# Nanobody mutations at the surface of a BrnT family toxin

The nanobody covered a largely hydrophobic patch on a BrnT family toxin from Phyllobacteriaceae, where a loop lay beside several strands and acidic residues lined the rim. All structures and outcomes described here were computed, and remain plausible predictions that no measurement has verified.

Target sequence: MKFEWDEEKYETNKAKHGIVFDLIHDFDILTALVVEDDRFDYGETRLVGIGLIHTRIMVVVYTERGDVVRVISLRKANRKEIRFYVENL

Starting nanobody: EVQLVESGGGLVQPGGSLTLSCAASGSTSSIYAMAWYRQAPGKKRELVAGIISEDRTIYMDSVKGRFTISRDNAKNSVYLQMNSLRAEDTAVYYCAAASSRKLGLQYWGQGTLVTVSS

The two are predicted to dock like this:
Amino acid sequence: MKFEWDEEKYETNKAKHGIVFDLIHDFDILTALVVEDDRFDYGETRLVGIGLIHTRIMVVVYTERGDVVRVISLRKANRKEIRFYVENL
Amino acid sequence: EVQLVESGGGLVQPGGSLTLSCAASGSTSSIYAMAWYRQAPGKKRELVAGIISEDRTIYMDSVKGRFTISRDNAKNSVYLQMNSLRAEDTAVYYCAAASSRKLGLQYWGQGTLVTVSS
């Protein structure tokens, strides 16, 4: 799986959440939940993945660019998202 | 678009063996990961085994040492060798796949029934 990101987004995400995008390489795709993010008109389809990195439930916002996953944000799941993940797995 | 077709299910005695097969067709060059899930009546669907990329395999604890996942890229197929079968392994087994652009399993087969019973 190939990943890319905008460097400005990488630094903003690190400052805001304390999380580097490099962790996406450890995202467990076999047990993840993926939904389309339609909260706004982004001009492109954005996806929300909820899944495990190591032992922590994480939320990634991303888009598809050809054969590449473009990471937009990466953070820890909140209490509602943890419940959603556990109940739908 | 990917289609997955499972085969190899059936009735087997405890301690027996079965091999499940999953053939992928369609846009198979984009497949990054394939997995077997199972669901017994009244239970949640659970991951059994997965294969990510070329050579990374993952197994649930209850099947380690008994089940082996393998892949034949030339045939676009994944296999689950099930040995030392137990009654608890009785379930519908589903093949699933993820493309290289997705962070989750997005293609699912219709399932094949495995029954372990005397």

Numbering runs sequentially along each chain and follows no antibody scheme. At the start, the binder's Tyr37 hydrogen-bonded to the backbone of target Leu30, while CDR3 reached across the neighbouring strands. Each candidate was made from the incumbent, the best design up to that point, and compared with it.

## 1. S100M

Ser100 in the binder's CDR3 only grazed target Met1, Asp67 and Val69. Variant S100M was predicted to be strongly affinity-lowering and was dropped. It could not be placed on the target with confidence, so its contacts were unknown. The long methionine side chain may have needed more room than this position offered.

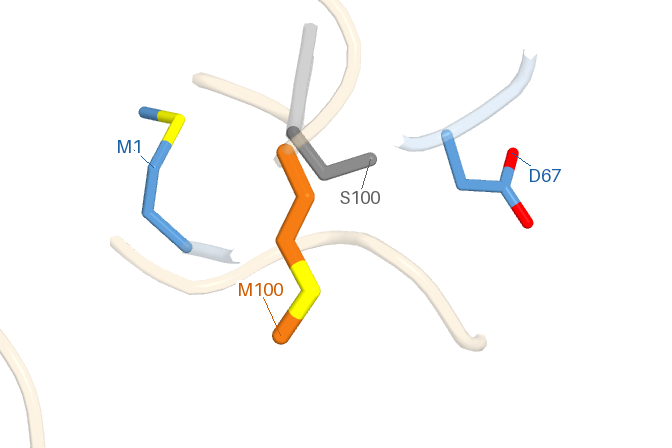
S100M near target Met1 and Asp67, with the old side chain gray, the new one orange and target residues blue. Throughout, dashed lines are the polar contacts of just the one model drawn; a bond that most other predictions lack is treated as absent in the text.

## 2. G50F

Gly50 in the binder's CDR2 made marginal contact with target Leu30. Relative to the incumbent, G50F was expected to bind far worse, and glycine stayed. No reliable complex emerged. A likely explanation was that the phenyl ring occupied space needed by the target's leucine.

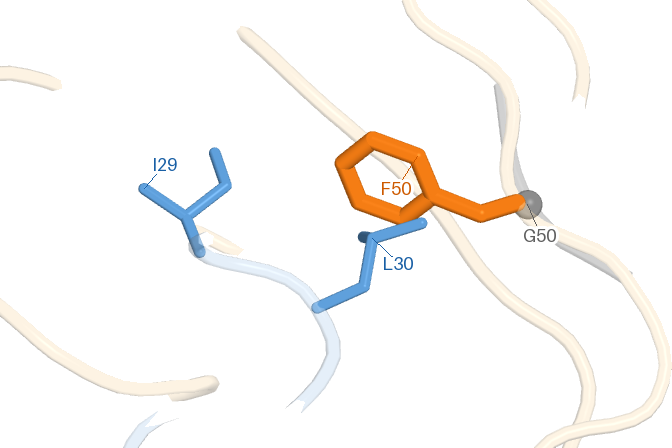
G50F laid onto the earlier design's pose, with target Ile29 and Leu30.

## 3. R101T

Arg101 in the binder's CDR3 rested against target Glu64. Predicted affinity improved after R101T, and this candidate became the incumbent.

Thr101 hydrogen-bonded to target Glu64 and lay against both it and Asp67, although binder Leu103 lost contact with target Val69. Arginine might seem the natural partner for an acidic rim, but it had formed no salt bridge to Glu64. The shorter threonine probably held its hydroxyl at a more useful distance.

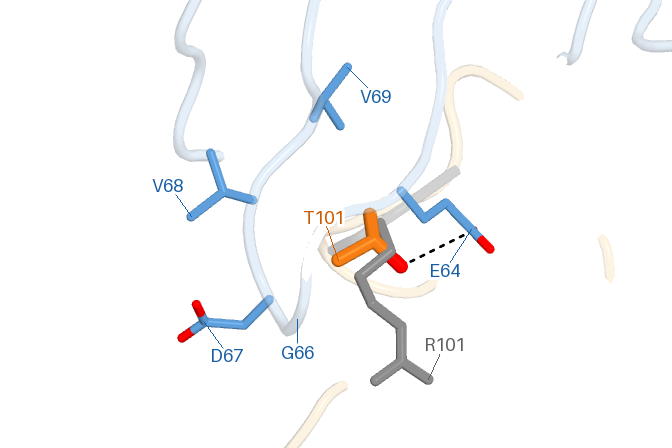
R101T with target Glu64, Gly66, Asp67, Val68 and Val69.

## 4. K102R

In the new incumbent, CDR3 residue Lys102 touched target Leu47 and formed a salt bridge with target Glu64. Variant K102R was modelled as strongly affinity-enhancing and was carried forward with R101T.

Arg102 had the same partners, so the contacts alone did not explain the gain. Its flat guanidinium group may have met the carboxylate with better geometry while offering the leucine a broader surface.

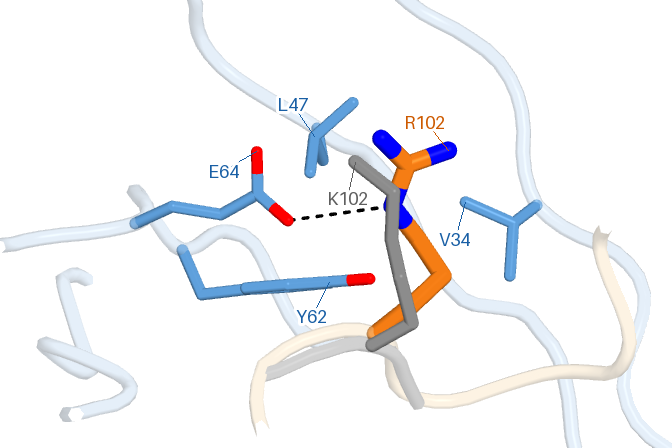
K102R with target Val34, Leu47, Tyr62 and Glu64.

## 5. I52V

Ile52 in the binder's CDR2 leaned on target Leu30. Relative to the incumbent, I52V was predicted to bind about the same, and it was not adopted. Val52 still reached Leu30, suggesting that isoleucine's extra carbon added little. A hydrogen bond from binder Lys44 to the backbone of target Glu87 disappeared without evident cost.

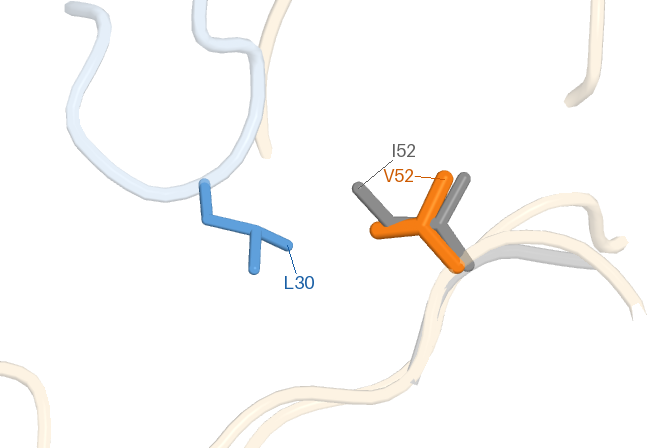
I52V beside target Leu30.

## 6. I58K

Ile58, also in the binder's CDR2, was another neighbour of target Leu30. Computed affinity rose after I58K, which joined R101T/K102R in the incumbent.

Lys58 kept the Leu30 contact and added a salt bridge to target Asp28. Lysine probably suited this boundary because its hydrocarbon stem could cover the leucine while its charged tip reached the acid. This apparently outweighed the losses elsewhere: binder Leu47 and Ile52 parted from Leu30, and binder Lys44 lost its hydrogen bond to the backbone of target Glu87.

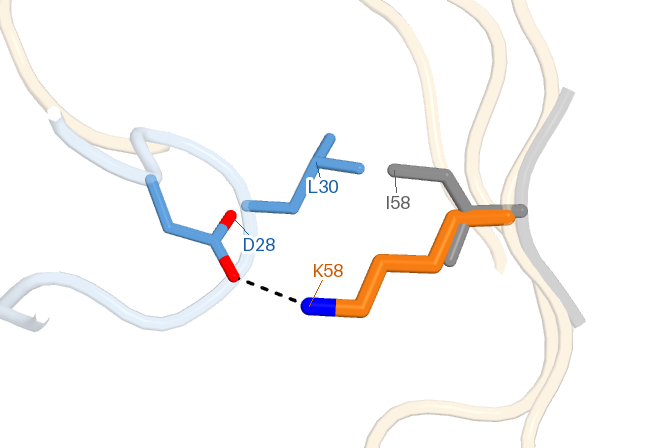
I58K with target Asp28 and Leu30.

## 7. S100G

The binder's Ser100 still lay just within reach of target Met1, Asp67 and Val69. Variant S100G was predicted to be roughly affinity-preserving, and the incumbent stood.

Gly100 brushed only Met1. Binder Leu47 and Ile52 regained target Leu30 and binder Thr101 reached target Val69, while binder Leu103 lost target Val60. These shifts may have balanced out, and the serine hydroxyl appeared dispensable.

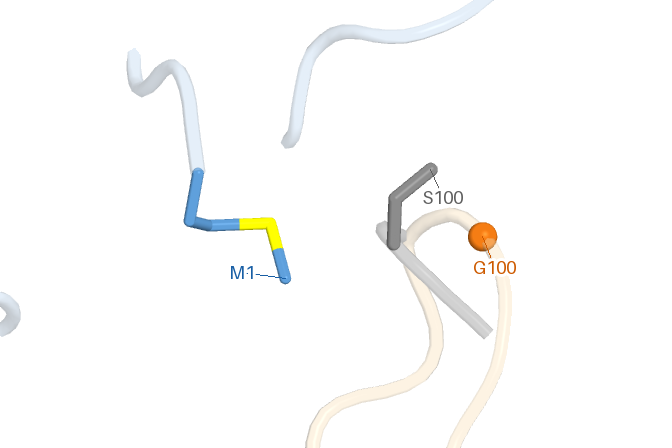
S100G beside target Met1.

## 8. L103V

Leu103 in the binder's CDR3 sat among target Met1, Phe3, Ile24, Phe27, Ile29, Val60 and Tyr62, with a backbone hydrogen bond to Tyr62. Relative to the incumbent, L103V was expected to bind far worse and was discarded.

Val103 kept the hydrogen bond but no longer reached Met1, Phe3 or Ile24. Binder Tyr32, Thr101 and Arg102 also lost their respective contacts with target Ile29, Val68 and Val34. Valine is hydrophobic but shorter than leucine, and it probably left part of the pocket empty.

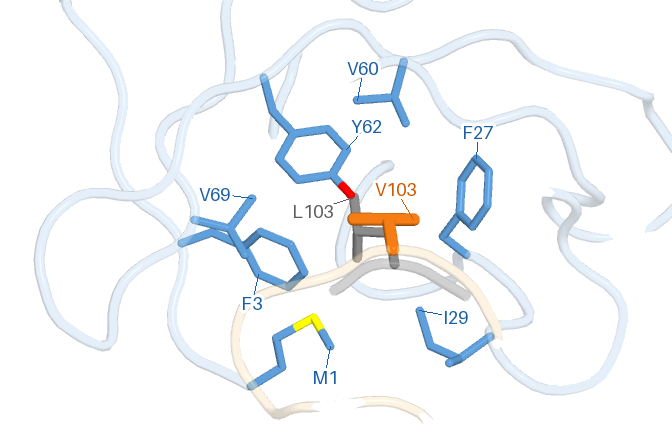
L103V among target Met1, Phe3, Phe27, Ile29, Val60, Tyr62 and Val69.

## 9. G50L

This mutation put leucine in place of binder Gly50, which skimmed target Leu30. Predicted affinity fell sharply after G50L, so the incumbent remained. The modelling gave no dependable binding arrangement. An aliphatic side chain had now fared as poorly as an aromatic one, which pointed to bulk as the problem.

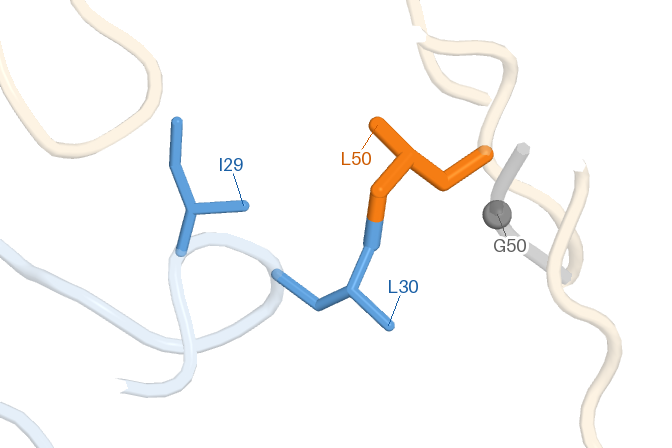
G50L with target Ile29 and Leu30.

## 10. L105W

Leu105 in the binder's CDR3 lay against target Leu30. Variant L105W was computed to be strongly affinity-lowering and was set aside. Its position on the target was too uncertain to assign contacts. The large, rigid indole may not have fitted where the two leucines had met.

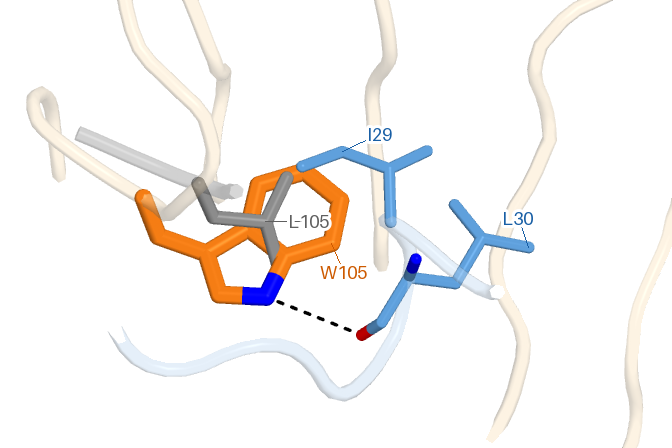
L105W with target Ile29 and Leu30.

## 11. A33G

Ala33 in the binder's CDR1 lightly touched target Ile29 and Leu30. Relative to the incumbent, A33G was predicted to bind worse, and alanine was retained.

Gly33 made no lasting contact with the target, although binder Ile52 gained one with Ile29. The alanine methyl may have filled a small gap, or glycine may have made CDR1 more flexible.

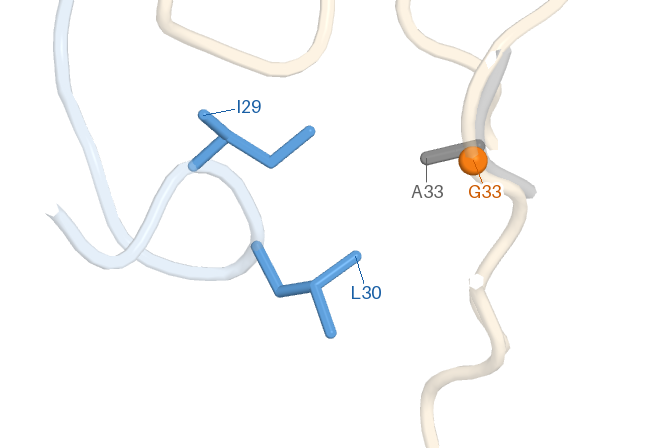
A33G with target Ile29 and Leu30.

## 12. G50A

This candidate added a single methyl group at binder Gly50, on the edge of contact with target Leu30. Modelled affinity was reduced after G50A, and the mutation was not kept.

Ala50 and binder Leu47 both gained contact with Leu30. However, that same Leu47 lost target Thr31, binder Lys58 lost its salt bridge to target Asp28, and binder Arg102 lost target Val34. Even a methyl seemed to shift the fit, though at less cost than phenylalanine or leucine.

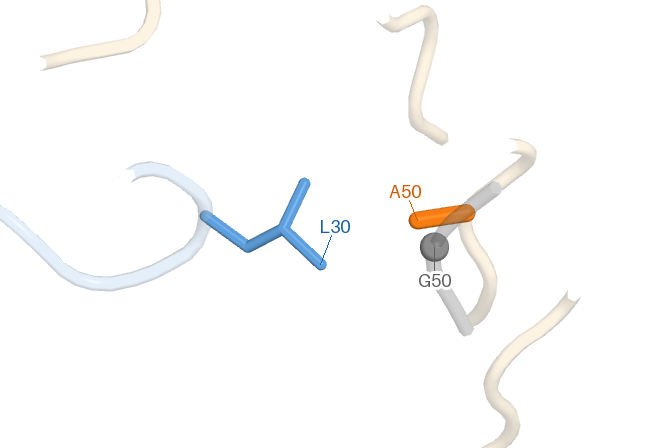
G50A beside target Leu30.

## 13. S100T

Threonine replaced binder Ser100, whose contacts with target Met1, Asp67 and Val69 were faint. Variant S100T was predicted to be about affinity-preserving, which left the incumbent in place. Thr100 grazed the same residues. Taken with the glycine and methionine results, this suggested a position that tolerated small residues but lacked room for a long one.

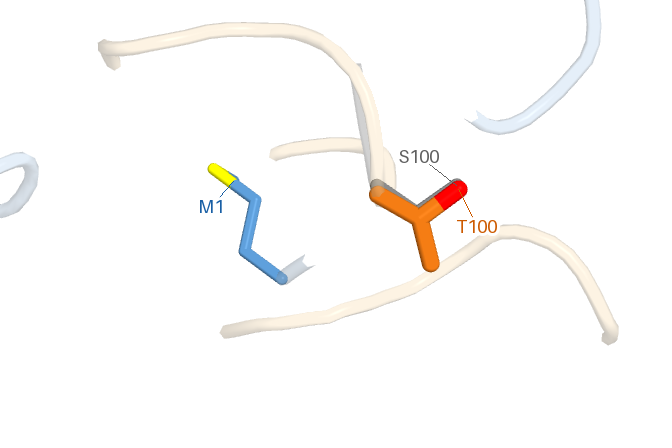
S100T beside target Met1.

## 14. L103Q

Glutamine replaced binder Leu103, which filled the hydrophobic pocket around target Phe3, Phe27, Ile29 and Val60. Expected affinity was greatly reduced after L103Q, and leucine stayed.

No trustworthy bound structure was obtained. Glutamine is close to leucine in size, but burying its amide would probably have cost hydrogen bonds to water that this pocket could not replace.

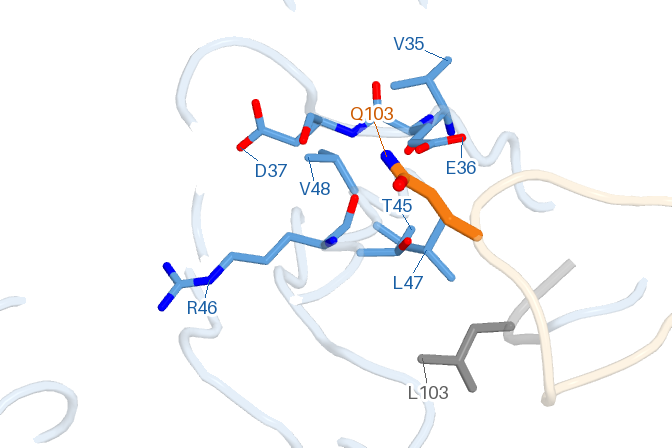
L103Q laid onto the earlier design's pose, with target Val35, Glu36, Asp37, Thr45, Arg46, Leu47 and Val48.

## 15. G104W

Gly104 in the binder's CDR3 made only glancing contact with target Ile29, Ala32 and Val34. Relative to the incumbent, G104W was predicted to bind about the same and was not carried forward.

Trp104 spread over target Ala32, Val34, Leu47, Val48, Gly49 and Tyr62. Binder Ile52 regained target Leu30 and binder Thr101 gained a backbone hydrogen bond to Tyr62, while binder Arg102 lost Val34. There was evidently room for the ring, but the contacts did not explain why it brought no benefit.

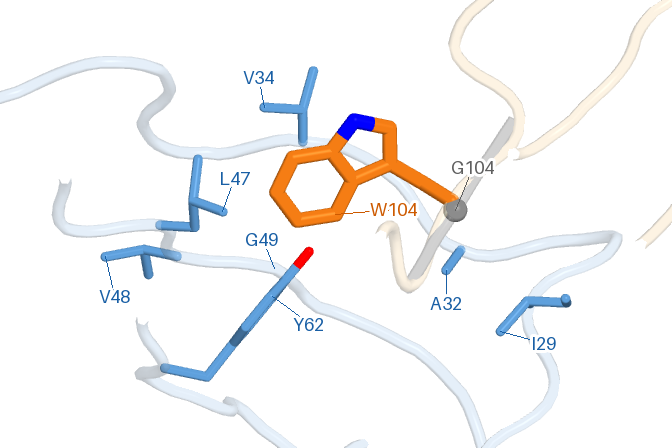
G104W with target Ile29, Ala32, Val34, Leu47, Val48, Gly49 and Tyr62.

## 16. A35L

Ala35 in the binder's CDR1 scarcely reached target Leu30. Predicted affinity dropped steeply after A35L, and the incumbent was unchanged. The candidate found no well-defined placement on the target. The larger side chain may have crowded the hollow that received Leu30 or disturbed the nanobody's own packing.

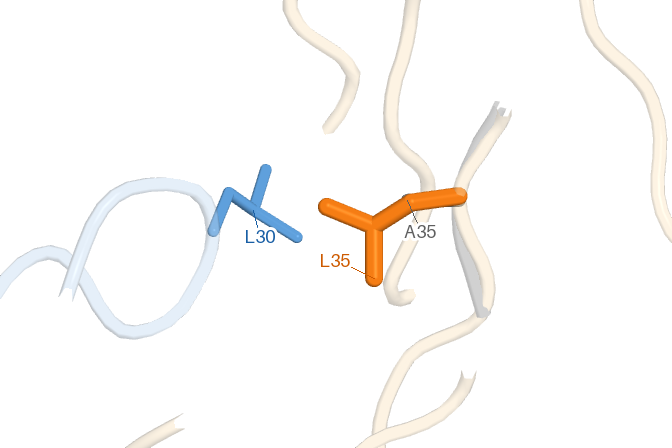
A35L beside target Leu30.

## The best design and what the predictions favored

The best design was R101T/K102R/I58K. It was predicted to bind far better than the start, and its interface was modelled with confidence.

Final nanobody: EVQLVESGGGLVQPGGSLTLSCAASGSTSSIYAMAWYRQAPGKKRELVAGIISEDRTKYMDSVKGRFTISRDNAKNSVYLQMNSLRAEDTAVYYCAAASSTRLGLQYWGQGTLVTVSS

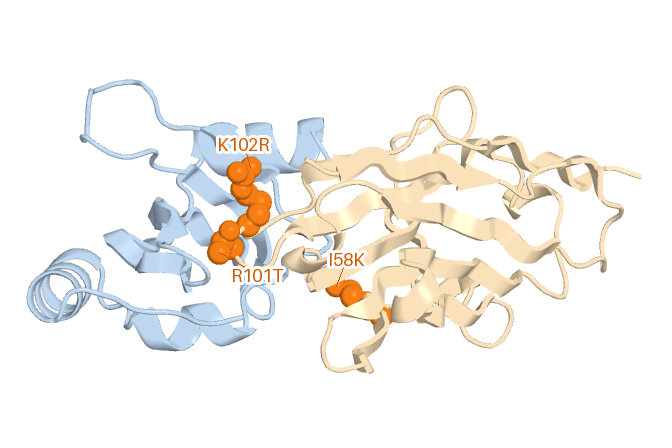
The final complex, with the target pale blue, the binder pale orange and the side chains of R101T/K102R/I58K as orange spheres.

The predictions favored a closely fitted hydrophobic centre with polar partners at its acidic edges. Binder position 103 did best with leucine in the pocket around target Phe27 and Val60. At the rim, the preferred binder residues were threonine at 101 and arginine at 102, both facing target Glu64, and lysine at 58, facing target Asp28.

Target Leu30 appeared to need a hollow lined by the binder's small Gly50, Ala33 and Ala35, with Leu105 alongside and Tyr37 holding the target backbone. Binder position 52 tolerated valine, 100 glycine or threonine, and 104 tryptophan, all without clear gain. The predictions argued against a shorter or polar residue at 103, removal of the methyl at 33, any side chain at 50, and substantial added bulk at 35, 100 or 105.